Mutating an antibody against a HicB-like antitoxin

A tyrosine on a strand of the target offers a binder three things at once: a flat ring, a hydroxyl group and a backbone available for pairing. The target is a HicB-like antitoxin domain-containing protein from Ligilactobacillus, and the binder is an antibody Fv. All structures and binding effects here are computed, not measured, and may be mistaken.

Target sequence: MEETFVAYPIVITPEKNNEYYQYLVFLPDFGTYCQANSIIEALRVAVKFIRDYALTNELPPMKLELPHSIGEQLVTFVNLEMSN

Starting antibody: VH: QVQLVESGGGVVRPGRSLRLSCAASGFTFRSSDMNWVRQAPGKGLEWVAYIVAYSSYSYYRDSVKGRFTISRDDSKNTLYLQMNSLRTEDTAVYYCARNLVVRVRDIIIPPAFEVWGLGTTVTVSS VL: DIVMTQSPLSLSVTPGEPASISCRSSQSLVFVYGNSLLDWYLQKPGHSPQLLIYLASNRASGVPDRFSGSGSGTEYTLKISRVEAEDVGVYYCMQMLNNIATFGQGTKLEIK

Here is the predicted structure of the unmutated complex.
């Protein structure tokens, strides 16, 4: 069994006028959005998405570059350990 | 009425530049992911570029990287494609397209091109 | 890039008869929650493409019941249960896994 540590950037955007969620979480390497109601939840849903993605797909290459934030965005890495 | 209208096509010589525009109406443009798709005469569809809402992340087919730039102006509800160093193989009808928004539990999957424009023709010839 | 291969590239169908078009991808298109990122489009002569099927099996708004999609993994099928004259055109499958989209070569459907 081989274990892999991965990291991917996420972009968290506040959604001030949305009645369903407070934050939109974009995962650039996956082309997907997640929804969250807090920054902590944003990190959690991003990690969950990557784990679920890896169940059926090969993970995209890690670029390990953090993009520049725009406006009130928070840009950070999420890190997780994957098992083969 | 949801509508996409392309403009800016024309006839140019190889090595020249063109800028395509796609005017959007009838929907919230700033929150929509957008694409350019082209079709050479008598050929199939070929995806060109994709720009994500809010973050301005953009993605390109390999053959146009470094030459084409997709951009958007949310205040004008307009999508752009700047095409530099044009080649004869860039000759095509260019469509803009808006992604379908599909919510699956806690994620949004933008899988499909739901709304298409009528296209604008670019001809690159000597 | 993920290569999308359609078969057949051309079909001639008698009105009222079924038609089937297959699409094969060079790698799995299965995404989270069991969804496959595979779409079908129809381009009628002289028109822009229109979406028929998204996520492999969901009909887009306004698409008749005679169109259905199925498949998973690397193999997908579009079926037309009873072909009508208005179904003439070129059918394309498309995938957009990992922010890079690719189309199949297209399948031209004609009426006999």
């Amino acid at each position: 069994m081989e274990e892999t540590f991965v990291a991917y950037p996420i972009v968290i955007t506040p959604e001030k006028n949305n009645e369903y969620y407070q934050y939109l979480v974009f995962l650039p390497d996956f082309g997907t959005y997640c929804q969250a109601n807090s920054i902590i939840e944003a990190l959690r849903v991003a990690v969950k998405f990557i784990r679920d993605y890896a169940l059926t797909n090969e993970l995209p290459p890690m670029k390990l570059e953090l993009p520049h934030s725009i406006g009130e965005q928070l840009v950070t890495f999420v890190n997780l350990e994957m098992s083969n | 009425q949801v509508q996409l209208v392309e403009s800016g096509g024309g006839v140019v010589r190889p090595g020249r530049s063109l800028r395509l525009s796609c005017a959007a109406s009838g929907f919230t443009f700033r929150s929509s992911d957008m694409n350019w798709v082209r079709q050479a005469p008598g050929k199939g569809l070929e995806w060109v570029a994709y720009i994500v809402a809010y973050s301005s992340y953009s993605y390109y087919r390999d053959s146009v990287k470094g030459r084409f730039t997709i951009s958007r102006d949310d205040s004008k509800n307009t999508l752009y494609l700047q095409m530099n160093s044009l080649r004869t193989e860039d000759t095509a009808v260019y469509y803009c397209a808006r992604n379908l928004v599909v919510r699956v539990r806690d994620i949004i999957i933008p899988p499909a091109f739901e709304v298409w424009g009528l296209g604008t023709t670019v001809t690159v010839s000597s | 890039d993920i290569v999308m291969t359609q078969s057949p590239l051309s079909l001639s169908v008698t009105p009222g008869e079924p038609a089937s078009i297959s699409c094969r991808s060079s790698q799995s298109l299965v995404f989270v929650y069991g969804n496959s990122l595979l779409d079908w489009y129809l381009q009628k002569p002289g028109h822009s493409p229109q979406l028929l099927i998204y996520l492999a099996s969901n009909r887009a708004s306004g698409v008749p019941d005679r169109f259905s999609g199925s498949g998973s993994g690397t193999e997908y099928t579009l079926k037309i249960s009873r072909v009508e004259a208005e179904d003439v055109g070129v059918y394309y499958c498309m995938q957009m896994l990992n922010n890079i989209a690719t189309f199949g070569q297209g399948t031209k459907l004609e009426i006999k």

Residues are numbered sequentially along each chain, not by an antibody scheme. At the start, heavy Asp33 hydrogen-bonds to that tyrosine, target Tyr33, and CDR-H3 pairs with its strand. CDR-H2 covers target Val11, Leu24, Phe26 and Pro28, while CDR-L1 meets the helical surface around target Phe49 and Tyr53. This antibody is the first working design.

The first step combines heavy S56A and I108R. Ser56, in CDR-H2, has no steady contact; Ile108, in CDR-H3, rests against target Tyr33 and pairs with its backbone. Do these mutations reduce binding?

No, they are predicted to increase it, and both enter the working design. Arg108 keeps the Tyr33 contacts and reaches target Leu24, while Ala56 grazes target Ile70. New hydrogen bonds join heavy Ala53 to target Tyr33 and heavy Tyr54 to target Glu15. CDR-H2 may be better seated, but neither mutation can be credited alone.

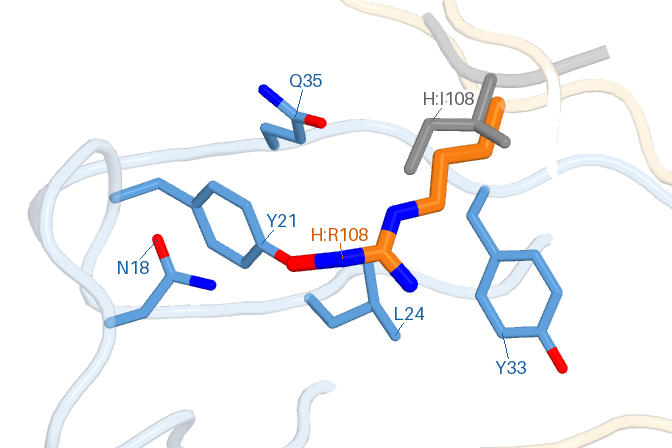
Heavy I108R, with the old side chain gray, the new one orange, and target residues including Leu24, Tyr33 and Gln35 blue. These views use one predicted model apiece and draw its polar contacts as dashes; only those that persist from model to model count as bonds in the text.

Heavy Tyr57, in CDR-H2, lies against target Val11, Phe26, Pro28 and Pro67. Is binding worse or better with heavy Y57F?

Neither; predicted binding is about the same, and Tyr57 stays. Phenylalanine covers the same nonpolar residues, suggesting that the hydroxyl adds little.

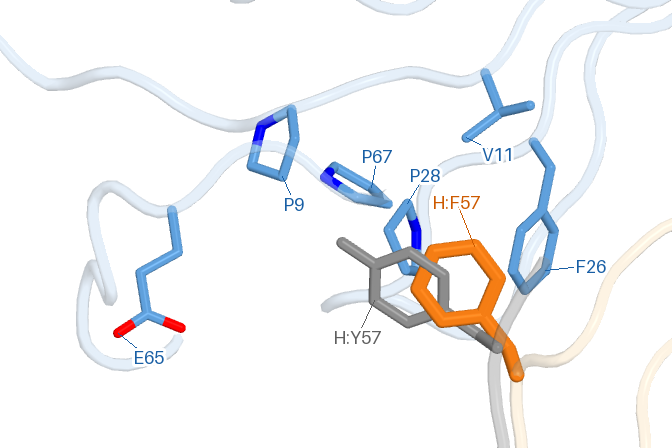
Heavy Y57F beside target Val11, Phe26, Pro28 and Pro67.

Heavy Val52 touches target Phe26. Heavy Tyr54 meets target Thr13, Glu15 and Leu24, and light Val32 meets target Phe49 and Tyr53. Is combining heavy V52L, heavy Y54M and light V32M deleterious?

Yes, severely so in the prediction, and the set is discarded. The model cannot place the antibody reliably, so there are no contacts to explain the loss or single out a mutation.

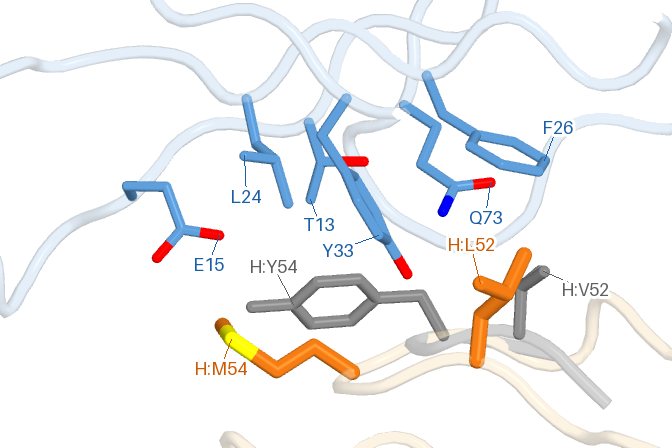
Heavy Y54M and V52L with target Glu15, Leu24, Phe26 and Tyr33.

Heavy Ser55 skims target Ile70, heavy Ile107 leans on target Phe49, and heavy Arg108 lies across target Leu24 and Tyr33. Can you tell whether heavy S55F, I107L and R108D together improve affinity?

They do not; computed affinity drops, and none is kept. Phe55 and Leu107 touch what their predecessors did. Asp108 retains the backbone pairing and hydrogen-bonds to target Gln35, but loses its packing, and heavy Asp106 stops pairing with the Gln35 backbone. A short carboxylate may cover this surface poorly, though the other mutations could contribute.

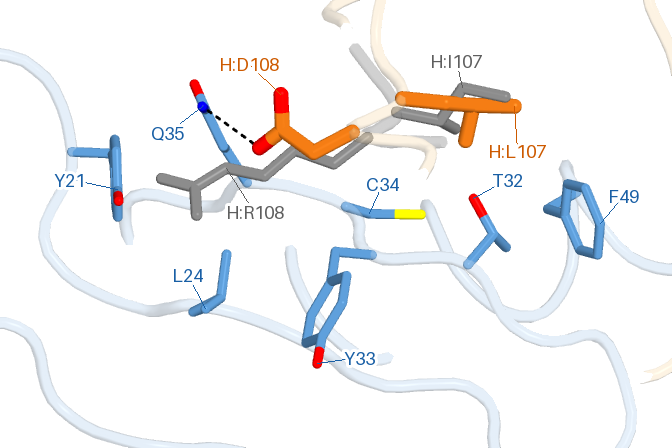
Heavy R108D and I107L with target Leu24, Tyr33, Gln35 and Phe49.

Heavy Y54R replaces the ring that hydrogen-bonds to target Glu15, and heavy Y57F alters the ring on target Phe26 and Pro28. Is this double variant predicted to be the better binder?

No, it is predicted to be comparable and is not adopted. Arg54 still contacts target Thr13 and Leu24, forms a salt bridge with Glu15 and bonds through its backbone to Gln73. Since Y57F alone is neutral, arginine seems a fair substitute, probably because it also has a long body and a hydrogen-bond donor at its tip.

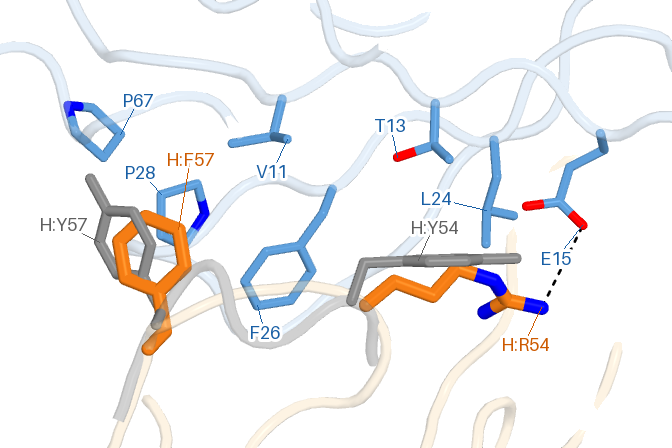
Heavy Y57F and Y54R with target Glu15, Leu24, Phe26 and Pro28.

Heavy Tyr54 reaches target Thr13, Glu15 and Leu24, while heavy Asp106, in CDR-H3, pairs with the backbone of target Gln35. Do heavy Y54D and D106E together hurt or help?

They hurt predicted binding and are dropped. Glu106 keeps the pairing and adds a salt bridge to target Lys48, but Asp54 only brushes target Ile70 and Gln73. Position 54 is the likelier cause: unlike tyrosine or arginine, aspartate is short and shares the charge of Glu15.

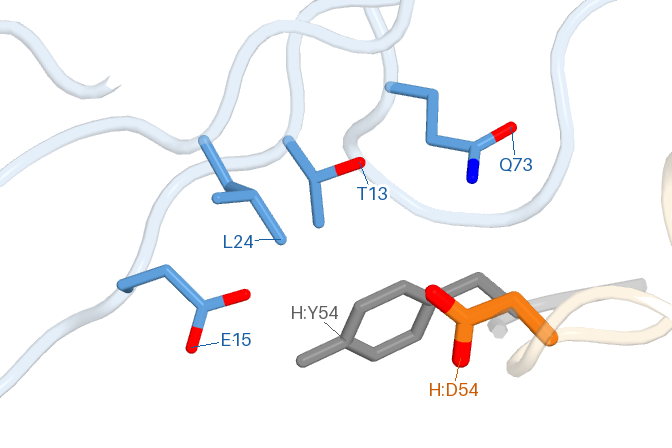
Heavy Y54D with target Thr13, Glu15, Leu24 and Gln73.

Heavy Asp33, in CDR-H1, sits against target Tyr33 and hydrogen-bonds to it. Does heavy D33Y reduce binding?

Yes, it reduces modelled binding, so Asp33 remains. The new ring touches target Tyr33 without the hydrogen bond. The bonds from heavy Tyr54 to target Glu15 and heavy Asp106 to target Gln35 also vanish, as though the added bulk displaces the neighboring loops.

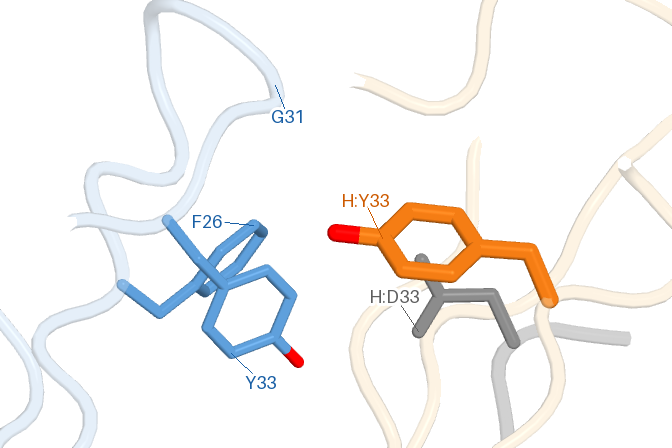
Heavy D33Y beside target Phe26, Gly31 and Tyr33.

Heavy Ser55, in CDR-H2, makes only glancing contact with target Ile70. Is binding worse or better with heavy S55V?

Worse, by prediction, and serine stays. Valine gains contact with target Val11 and Phe26, while light Tyr33 loses its packing against target Asp52. The contacts do not clearly explain the result; perhaps a branched side chain strains the loop.

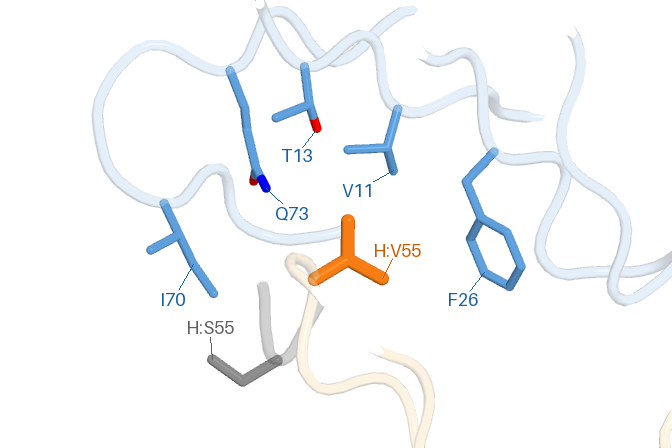
Heavy S55V with target Val11, Phe26 and Ile70.

Light Asn99, in CDR-L3, hydrogen-bonds to the backbone of target Pro28 and Gly31. Is light N99H deleterious?

No, it is predicted to be neutral, and the working design is unchanged. Histidine gives up those bonds and rests on Gly31. Either the bonds are worth little or the packing makes up for them.

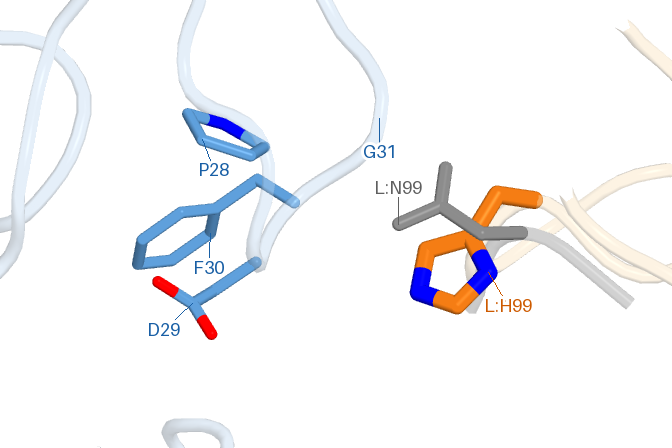
Light N99H beside target Pro28, Asp29, Phe30 and Gly31.

Heavy Arg108 covers target Leu24 and Tyr33 and pairs with the Tyr33 backbone. Would you say that heavy R108Q improves affinity?

No, expected affinity is steady, and the mutation is not kept. Glutamine preserves the Tyr33 contacts, leaves Leu24, and hydrogen-bonds to target Tyr21 and, through its backbone, Thr32. A positive charge appears unnecessary here.

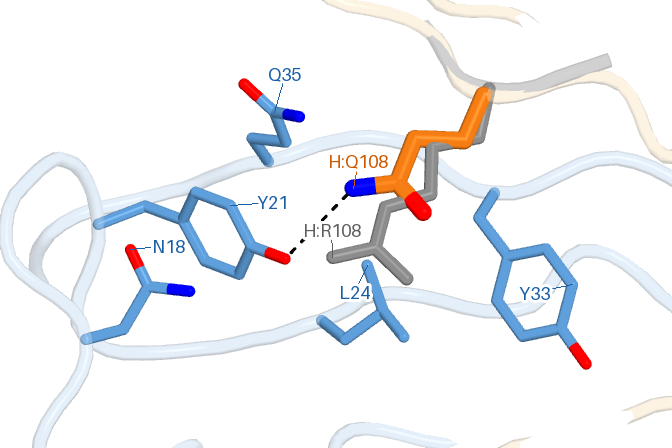
Heavy R108Q with target Tyr21, Leu24, Tyr33 and Gln35.

Heavy R108Y replaces the same arginine on target Leu24 and Tyr33, and light N99E replaces the asparagine bonded to target Pro28 and Gly31. Is this variant predicted to be the better binder?

No, it is predicted to be comparable and is set aside. Tyr108 keeps the backbone pairing but shifts its side-chain contacts to target Gln35, while Glu99 engages target Phe30 and Gly31. Heavy Asp106 trades its backbone pairing for a salt bridge to target Lys48. The gains and losses may cancel.

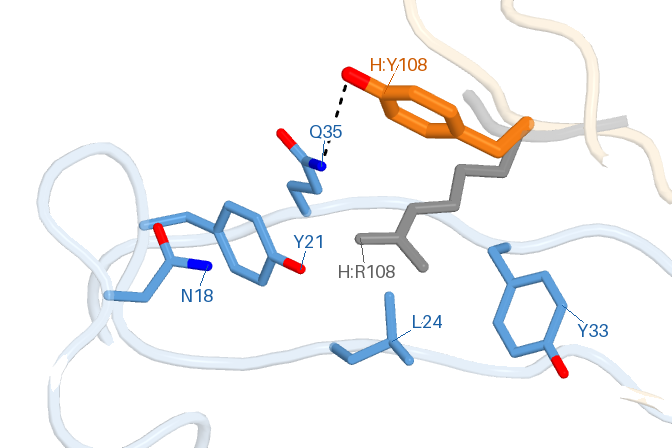
Heavy R108Y with target Leu24, Tyr33 and Gln35.

Heavy Tyr59, in CDR-H2, hydrogen-bonds to the backbone of target Pro28. Does heavy Y59M hurt or help?

It helps predicted binding and joins the working design. The contacts do not explain why. Methionine scarcely reaches target Lys63, the Pro28 bond is gone, and contacts with target Gly31, Thr32 and Gln35 are lost elsewhere.

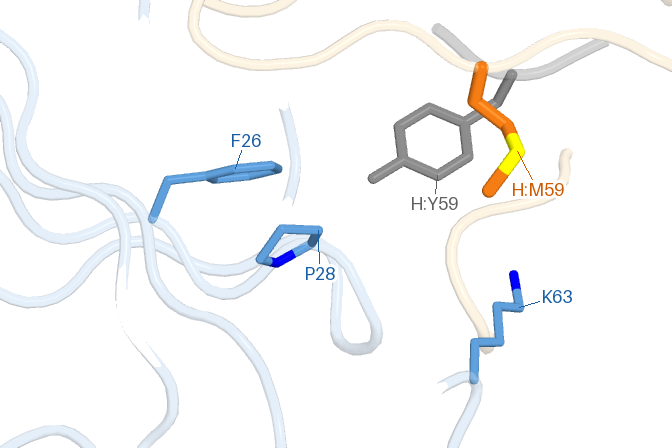
Heavy Y59M with target Phe26, Pro28 and Lys63.

In this working design, heavy Arg108 hydrogen-bonds to target Tyr21, lies against Gln35 and still pairs with the Tyr33 backbone. Does heavy R108L reduce binding?

No, it increases computed binding and is carried forward. Leucine keeps the pairing, adds a backbone bond to target Thr32 and nestles against target Tyr33 and Gln35. Heavy Pro110 also closes on that tyrosine, although heavy Tyr54 lets go of target Glu15. A compact nonpolar side chain probably lets CDR-H3 fit the strand more snugly.

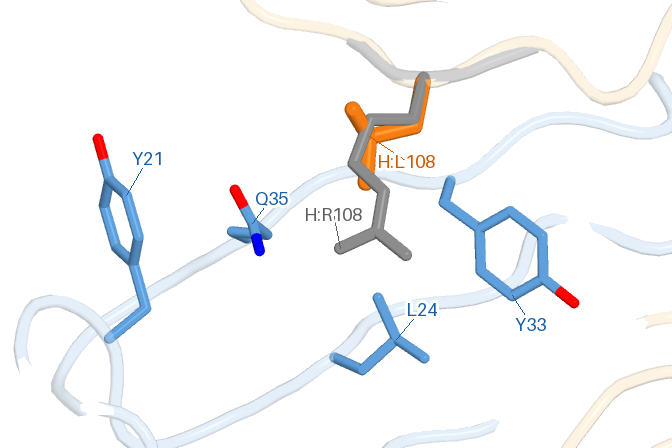
Heavy R108L with target Tyr21, Leu24, Tyr33 and Gln35.

Heavy Met59 only grazes target Lys63, and heavy Val101 and Pro111, in CDR-H3, have no steady target contact. Is binding worse or better with heavy M59Y, V101R and P111L together?

Better, by prediction, and all three are kept. The restored Tyr59 regains its bond to target Pro28 and touches Phe26. Arg101 lies against target Tyr33 and hydrogen-bonds to it, while Leu111 has no lasting contact. Heavy Tyr54 also recovers target Glu15. Arg101 is a plausible source of the gain, given that Tyr59 earlier fared worse than methionine, but this step does not isolate it.

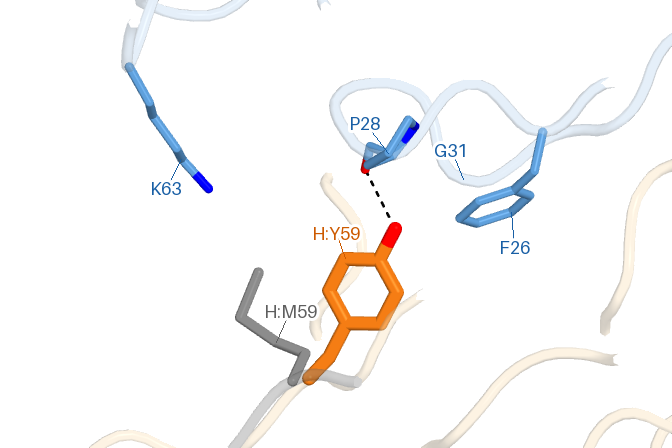
Heavy M59Y with target Phe26, Pro28, Gly31 and Lys63.

Light Tyr33, in CDR-L1, now rests on Asp52 of the target helix and hydrogen-bonds to it. Is light Y33H deleterious?

Yes, it is predicted to be strongly deleterious and is rejected. Histidine makes only faint contact with target Lys48 and Asp52. Across the interface, heavy Ala53 loses its bond to target Tyr33, and heavy Ala56 leaves target Val11 and Phe26. The shorter ring probably cannot hold Asp52, which may let the whole antibody shift.

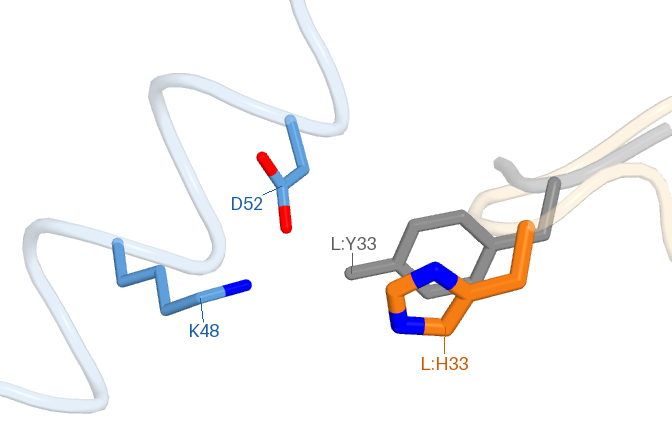
Light Y33H beside target Lys48 and Asp52.

Heavy Ala53 bonds through its backbone to target Tyr33, and heavy Arg101 and Leu108 both bond to and press against that same residue. Can you tell whether heavy A53F, R101Y and L108Y together improve affinity?

They do not; predicted affinity drops sharply, and the working design stands. Phe53 and Tyr101 touch target Tyr33 without hydrogen-bonding to it. Tyr108 keeps the backbone pairing, but its side chain engages only target Gln35, and heavy Tyr54 loses target Glu15 and Leu24. Three new rings may crowd the site, though none can be blamed alone.

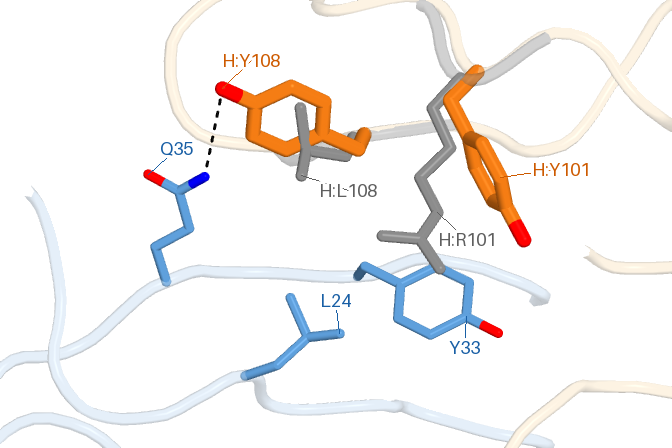
Heavy L108Y and R101Y with target Leu24, Tyr33 and Gln35.

The best design overall differs from the start by heavy S56A, V101R, I108L and P111L. It is predicted to bind far better, with a confidently modelled interface.

Final antibody: VH: QVQLVESGGGVVRPGRSLRLSCAASGFTFRSSDMNWVRQAPGKGLEWVAYIVAYSAYSYYRDSVKGRFTISRDDSKNTLYLQMNSLRTEDTAVYYCARNLRVRVRDILIPLAFEVWGLGTTVTVSS VL: DIVMTQSPLSLSVTPGEPASISCRSSQSLVFVYGNSLLDWYLQKPGHSPQLLIYLASNRASGVPDRFSGSGSGTEYTLKISRVEAEDVGVYYCMQMLNNIATFGQGTKLEIK

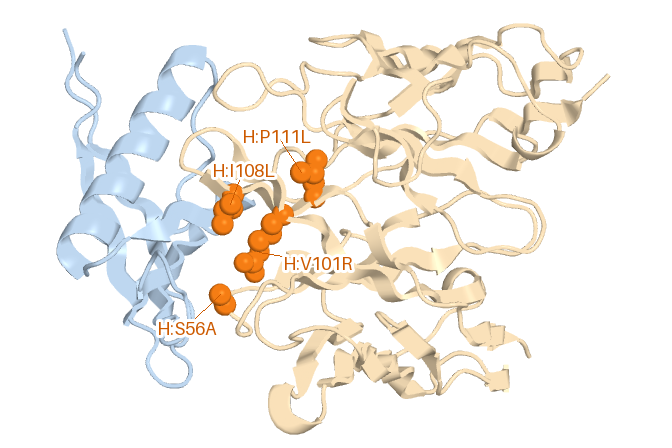
The final complex, with the target pale blue, the antibody pale orange and side chains that differ from the start as orange spheres.

The predictions favor a binder that surrounds target Tyr33 with both hydrogen bonds and close packing. Heavy Asp33, Arg101 and the Ala53 backbone supply bonds, and heavy Pro110 adds packing. Heavy position 108 pairs with the target strand; glutamine matches arginine there, and leucine surpasses it.

In CDR-H2, they favor small residues at heavy 55 and 56 and a ring at heavy 57 over target Phe26 and Pro28. Heavy 54 suits a long hydrogen-bond donor, tyrosine or arginine, facing target Glu15. On the helix, light Tyr33 holds target Asp52, while nonpolar light Phe31, light Val32 and heavy Ile107 cover target Phe49. Light 99 and heavy 59 tolerate change.

The predictions disfavor histidine at light 33, tyrosine at heavy 33 and valine at heavy 55. With less certainty, because these mutations come in combinations, they also argue against aspartate at heavy 54 or 108, against changing heavy 52, heavy 54 and light 32 together to leucine or methionine, and against crowding several new rings around target Tyr33.